# Side-chain swaps in a minibinder for A-type ATP synthase subunit F

The target is archaeal A-type ATP synthase subunit F.

Target sequence: MSLEIAVIGDDDFTLGFKLAGVKKSFDIKKTGIREAIANKDIGILIANDKDVQALPPHMQEQVRNSVSPVAVVISEDGGAEENLRKLIKKSIGVDLKK

Starting minibinder: SEIIELFERFVDIFSGVLARFKQGEDDEESERVFRFFLRALMRLREKMERHFRHGSEEEREQLRENVERAEGLAREFERIIRRRA

Predicted structure:
């Protein structure tokens, strides 16, 4: 049982995750998402949507649909606060208070 | 399952971040980091539920426990942010 949680991106993206306890991180300027996805030690990979969008379209699909590792692609979009409330409501709902 | 256990570790990390946030590490940068973590947590939850839709009863129960933890943490965060607004 050796799978890890990893984050890939620039310093601004990865720093908070590292400080919070994500032990494995990759500098996007030195390691591509393709290389990180191929790492057998990673079970969950957190990536910045802007870095995924810079990939060829077929690679973008592969990353977004990856299950080994499970790729979690998140955006820094300026609408983050509203999207976050919608995401929480969708996930929790009035009926999902537990 | 190893991936559900890894999801549990992610939830544990998020719980620690929230705890520090509540204890006064609540500046603008900390809140920004927490929002990114929450987005990641909720996106991961959606993927895990999809992946294990037809999983074993044991896998689905283990996942449910962690999903409930994640949702509870998200609700607690929303409450804190609302109070500050």
């Amino acid at each position: 049982m050796s799978l890890e949680i990893a984050v890939i991106g620039d310093d601004d993206f990865t720093l908070g995750f590292k400080l919070a306890g994500v032990k494995k991180s990759f500098d996007i300027k030195k390691t591509g998402i393709r290389e990180a996805i191929a790492n057998k030690d990673i079970g969950i990979l957190i990536a910045n949507d802007k870095d995924v969008q810079a990939l060829p379209p077929h690679m973008q699909e592969q990353v977004r649909n990856s299950v080994s590792p499970v790729a979690v692609v998140i955006s820094e979009d300026g609408g983050a606060e509203e999207n976050l409330r919608k995401l929480i409501k969708k996930s929790i709902g009035v009926d999902l208070k537990k | 399952s190893e991936i559900i256990e890894l999801f549990e570790r992610f939830v544990d990390i998020f719980s620690g971040v929230l705890a520090r946030f509540k204890q006064g590490e609540d500046d603008e940068e900390s809140e920004r980091v927490f929002r990114f973590f929450l987005r990641a947590l909720m996106r991961l939850r959606e993927k895990m539920e999809r992946h294990f839709r037809h999983g074993s009863e044991e896998e689905r129960e283990q996942l449910r426990e962690n999903v409930e933890r994640a949702e509870g943490l998200a609700r607690e965060f929303e409450r804190i942010i609302r109070r500050r607004a």

All structures and binding effects described here are computed predictions; none is measured.

## Mutant 1: F10H/E68Q/F77L

The binder's Phe10, in helix 1, rests on target Ile5 and Ile46. In helix 3, Glu68 has no lasting contact and Phe77 grazes target Leu84.

The modelled interaction gets much weaker. Leu77 reaches target Ile88, but His10 only brushes Phe10's partners, suggesting that a polar ring suits those isoleucines poorly.

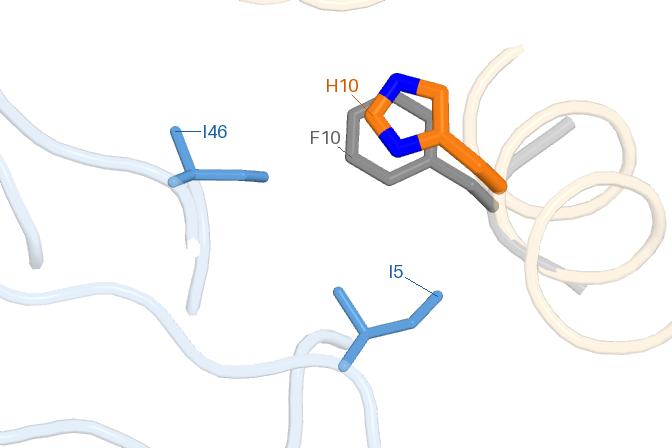
F10H beside target Ile5 and Ile46, with the old side chain gray, the new one orange and target residues blue. Each close-up shows one of several predicted models, with close polar atoms joined by dashes; the text follows the consensus of the predictions, so the two can differ.

## Mutant 2: F10N/V17A/V33G

Three binder side chains shrink: Phe10 on its isoleucine pair, Val17 on target Ala20, and helix 2's Val33 on target Gly16.

These swaps are expected to hurt badly. Ala17 keeps its partner, but Asn10 loses target Ile46 and Gly33 hardly reaches target Gly16. Reduced hydrophobic coverage is the likely cost.

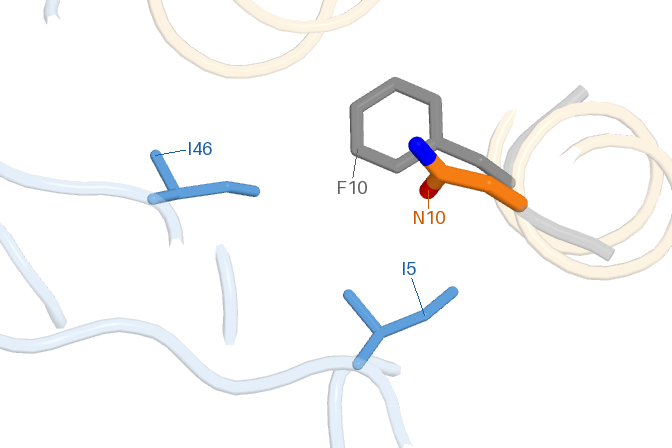
F10N beside target Ile5 and Ile46.

## Mutant 3: L38H/L44F/E68T

In binder helix 2, Leu38 meets target Leu84 and Ile88, while Leu44 meets target strand residues Ile44 and Val72. Glu68 has no regular partner.

The result is a far weaker modelled interaction. His38 disengages, Phe44 keeps both partners, and the binder shifts position. Either lost leucine packing or the bulkier ring could be responsible.

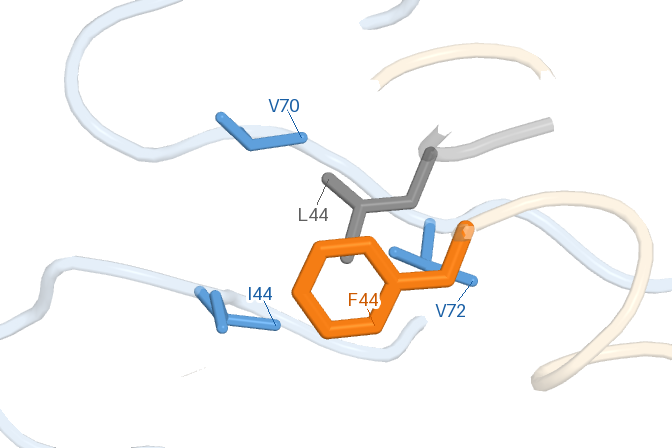
L44F beside target Ile44, Val70 and Val72.

## Mutant 4: L6F/R32D/E46W

Binder Leu6 nestles among target Leu3, Glu4, Ile5, Gly43 and Ile44. Arg32 skims target Asp12 and Glu76, and Glu46 skims target Leu87 and Ser91.

This combination is expected to hurt severely. The binder cannot be placed reliably, so no new contacts explain the result. Crowding at position 6 is one possibility.

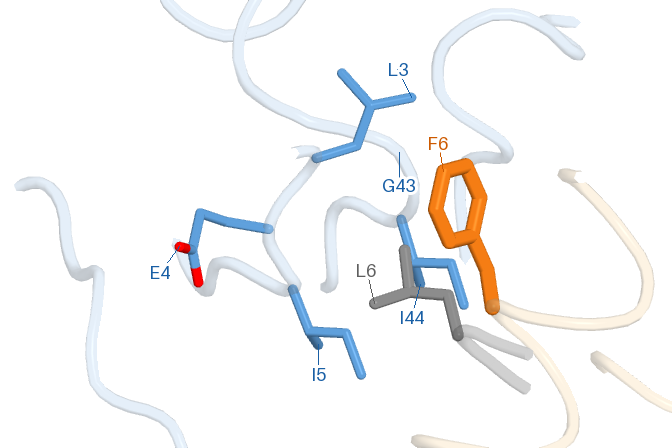
L6F among target Leu3, Glu4, Ile5, Gly43 and Ile44.

## Mutant 5: L44I/E46H/K47L

Binder Leu44 covers target Ile44 and Val72, while Glu46 is peripheral. Lys47 leans on target Val70 and hydrogen-bonds to the backbone of target Arg64 and Ala71.

The modelled interaction weakens sharply. Binder Ile44 retains its partners, His46 has none, and Leu47 keeps only the packing. Leucine's side chain cannot donate hydrogen bonds, which plausibly contributes.

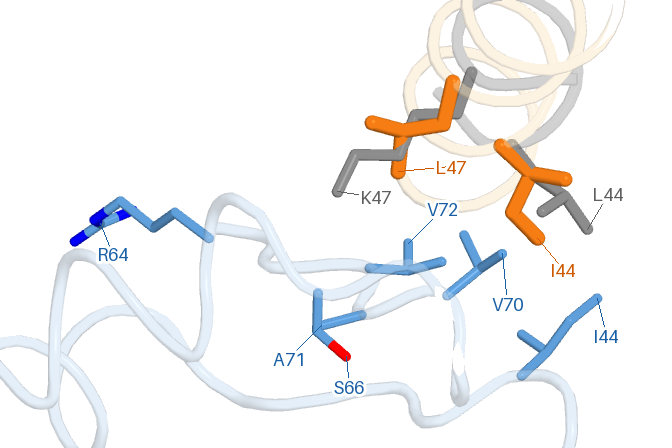
K47L and L44I near target Ile44, Arg64, Val70, Ala71 and Val72.

## Mutant 6: F36L/F37L/R43V

In binder helix 2, Phe36 touches target Phe17 and Glu76, and Phe37 touches target Phe17 and Ala20. Arg43 lies on target Val72 and hydrogen-bonds to the neighboring Val73 backbone.

The modelled interaction gets stronger, and this becomes the parent sequence. Both leucines preserve those contacts, Leu36 adds target Ile74, and Val43 keeps the packing without the bond. Binder Arg32 gains a salt bridge to target Glu76. Smaller aliphatic groups may fit this surface better, though no swap is isolated.

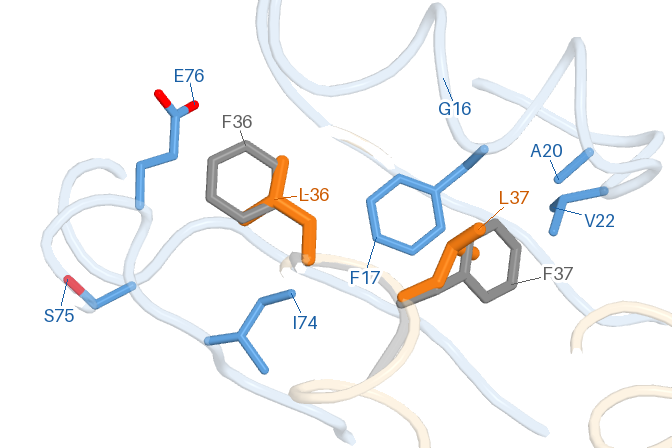
F36L and F37L near target Phe17, Ala20, Ile74 and Glu76.

## Mutant 7: R45K/H51N

Further along helix 2, Arg45 touches target Ser91 and hydrogen-bonds to its backbone, while His51 meets target loop residue Val67.

The pair is expected to help and joins the parent sequence. Lys45 also hydrogen-bonds to target Ser91, and Asn51 stays on target Val67. Such similar contacts leave the gain unexplained.

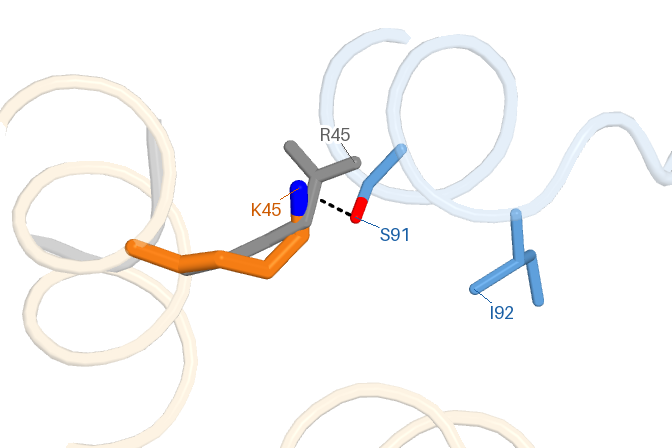
R45K beside target Ser91 and Ile92.

## Mutant 8: L36V/L37F/K45A

Binder Leu36 now spans target Phe13, Phe17, Ile74 and Glu76. Leu37 meets target Phe17 and Ala20, and Lys45 bonds to target Ser91.

Here the modelled interaction gets weaker. Phe37 keeps both partners, but Val36 reaches only target Phe17 and Ala45 loses contact. The shortened side chains probably lack the necessary reach.

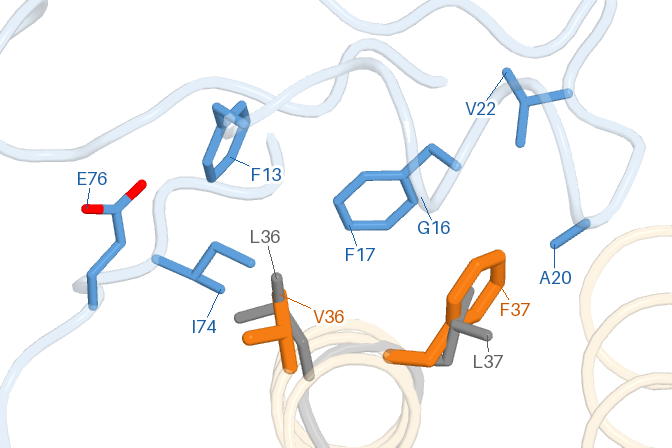
L36V and L37F near target Phe13, Phe17, Ala20, Ile74 and Glu76.

## Mutant 9: I3H/R39D

Early in helix 1, Ile3 contacts target Gly43, Ile44 and Val70. Binder Arg39 touches target Leu84 and hydrogen-bonds to the backbone of target Ser75 and Ala80.

The modelled interaction is essentially unchanged, so the parent sequence stays. His3 meets target Leu3 and Gly43 and hydrogen-bonds to target Ser68; Asp39 lies against target Ile74 and Leu84. New contacts may offset lost ones.

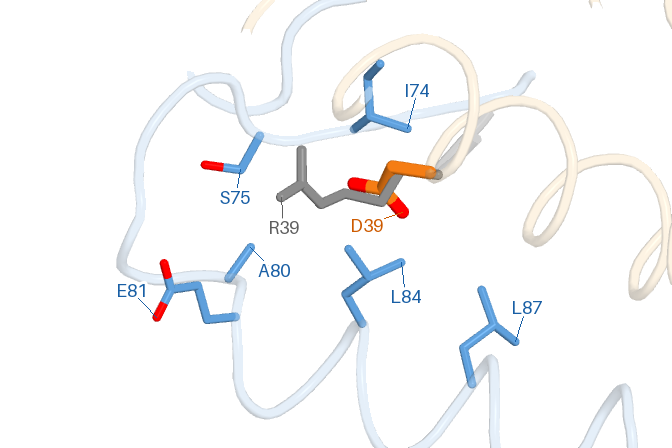
R39D near target Ile74, Ser75, Ala80 and Leu84.

## Mutant 10: E2P/R39D/E71D

Binder Glu2 touches target Ser2 and Leu3, bonding to the latter's backbone. Arg39 makes its backbone bonds, and helix 3's Glu71 meets target Ile92.

These swaps are expected neither to help nor to hurt, and are not kept. Pro2 grazes target Leu3 and Asp71 disengages, while Asp39 meets target Ile74 and Ala80 and hydrogen-bonds to target Asn83. The replaced contacts seem dispensable.

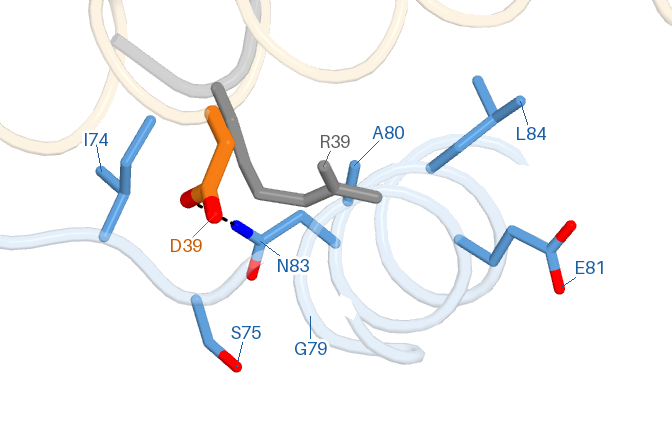
R39D near target Ile74, Ala80 and Asn83.

## Mutant 11: R35H/L44W/K47I

Binder Arg35 forms a salt bridge with target Glu81 and touches target Leu84. Leu44 and Lys47 sit over the target's strands.

A much weaker modelled interaction follows. His35 meets target Ala80 and Leu84 without the bridge, and Ile47 lacks lysine's backbone bonds. Trp44 keeps its partners, but helix 1 loses contacts. Both added bulk and lost polar interactions may matter.

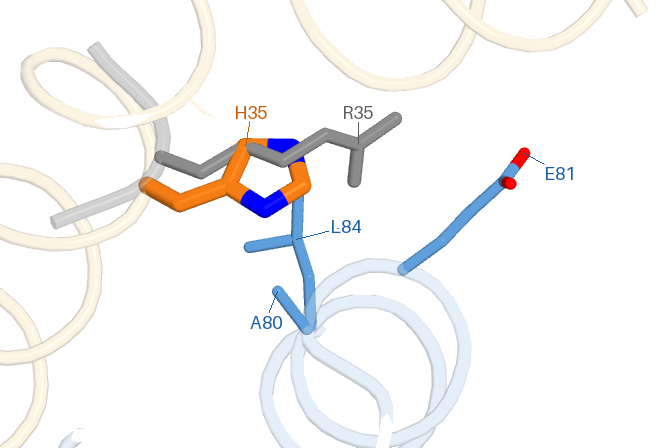
R35H beside target Ala80, Glu81 and Leu84.

## Mutant 12: I3H/G24Q

Binder Ile3 sits against target Gly43, Ile44 and Val70, whereas Gly24, in a binder loop, has no persistent contact.

The modelled interaction holds about level, and the parent sequence stands. His3 again hydrogen-bonds to target Ser68, perhaps compensating for lost hydrophobic packing. Gln24 finds no partner.

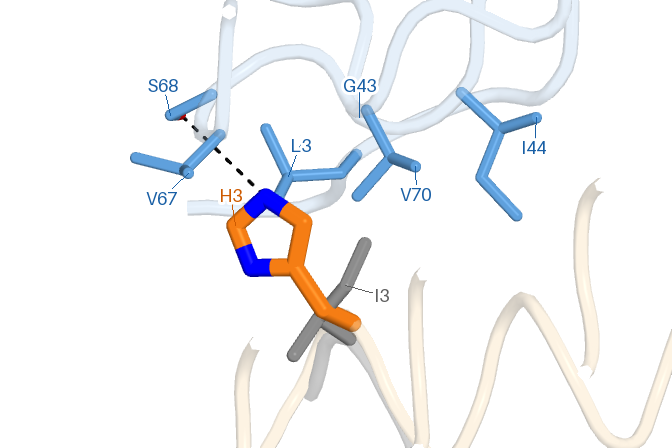
I3H near target Leu3, Gly43, Ile44, Ser68 and Val70.

## Mutant 13: F10L/L44I/K47E

Binder Phe10 covers target Ile5 and Ile46, Leu44 covers target Ile44 and Val72, and Lys47 bonds to target Arg64 and Ala71.

Together the swaps are expected to hurt greatly. Binder Ile44 adds target Val70, but Leu10 loses target Ile46 and Glu47 cannot donate to backbone carbonyls. Both losses echo earlier mutants and probably contribute.

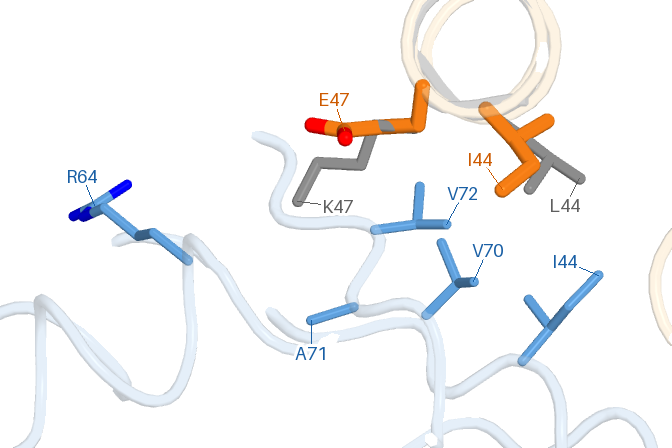
L44I and K47E near target Ile44, Arg64, Val70, Ala71 and Val72.

## Mutant 14: V33Y/L38Y/R39D

Binder Val33 rests on target helix residue Gly16, and Leu38 on target Leu84 and Ile88. Arg39 bonds to target Ser75 and Ala80.

The modelled interaction strengthens, making this the parent sequence. Tyr33 covers target Leu15 as well as Gly16, Tyr38 has no stable contact, and Asp39 meets target Ile74. Since earlier R39D mutants change little, tyrosine spreading over the space beside glycine is a plausible, unproven explanation.

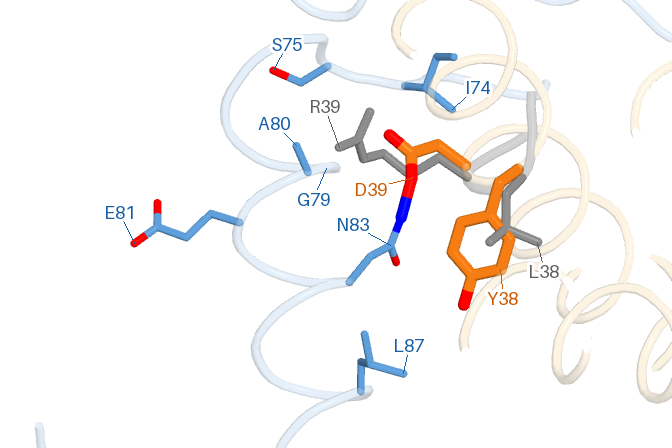
R39D and L38Y near target Ile74, Ser75, Ala80 and Leu87.

## Mutant 15: I3Q/R32N

Binder Ile3 still contacts target Gly43, Ile44 and Val70, while Arg32 now forms a salt bridge with target Asp12.

This pair is expected to hurt. Gln3 exchanges packing for hydrogen bonds to the backbone of target Gly43 and Val67, and Asn32 disengages. Because position 3 tolerates polar histidine, the lost bridge is a reasonable suspect, although glutamine may also contribute.

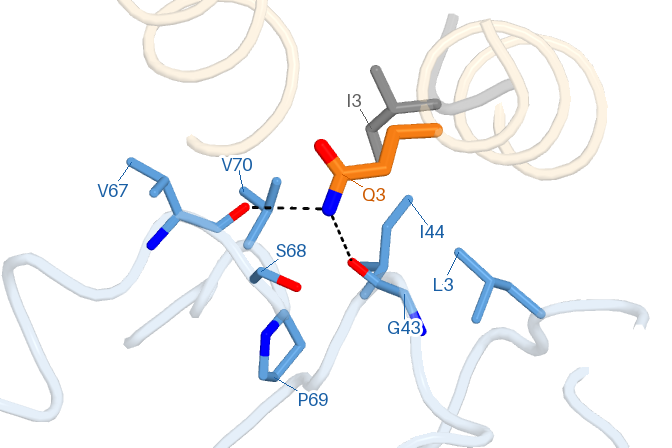
I3Q near target Gly43, Ile44, Val67 and Val70.

## Mutant 16: L6I/F7V/E78L

Binder Leu6 occupies its niche around target Ile5 and Ile44, Phe7 brushes that same Ile44, and helix 3's Glu78 has no steady partner.

The modelled interaction becomes far weaker. Leu78 gains target Leu84, Leu87 and Ile88, and Ile6 keeps its neighbors. However, Val7 disengages, binder Ile3 loses packing, and binder Arg9 loses its salt bridge to target Glu4. The β-branched replacements may unsettle helix 1.

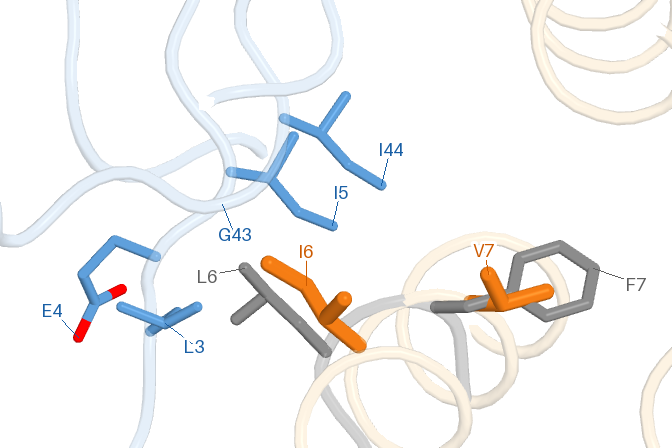
L6I and F7V near target Leu3, Glu4, Ile5, Gly43 and Ile44.

## What this target wants from a binder

Mutant 14 is the best design, combining F36L/F37L/R43V, R45K/H51N and V33Y/L38Y/R39D. Its modelled interaction is far stronger than the starting design's, and its interface is confidently predicted.

Final sequence: SEIIELFERFVDIFSGVLARFKQGEDDEESERYFRLLYDALMVLKEKMERNFRHGSEEEREQLRENVERAEGLAREFERIIRRRA

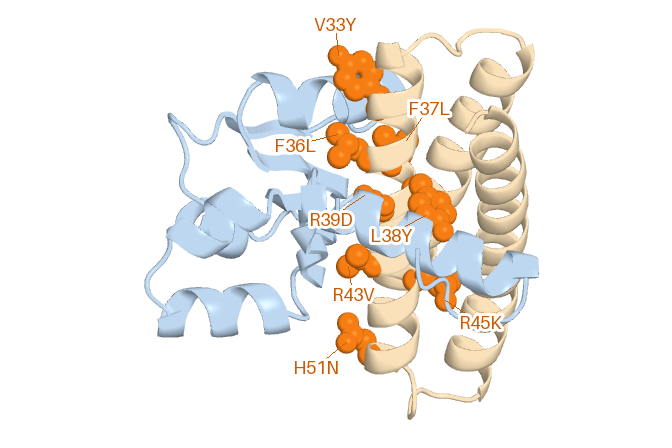
The final complex, with the target pale blue, the binder pale orange and side chains that differ from the start as orange spheres.

The predictions favor an interface carried by binder helices 1 and 2. Leu6, aromatic Phe10 and Leu44 cover the target's hydrophobic strands, alongside compact Val43. Leucines at 36 and 37 flank target Phe17, and a broad Tyr33 covers target Leu15 and Gly16. Positive side chains supply polar anchors: Lys47 to the target backbone, Arg9 to target Glu4, and Arg32 to target Asp12. Binder positions 2, 39 and 71 appear more forgiving.

The predictions disfavor smaller or polar residues at binder position 10, aromatic or β-branched ones at 6 and 44, valine at 36, and loss of Lys47 or Arg32. Because every mutant combines swaps, each preference remains an inference.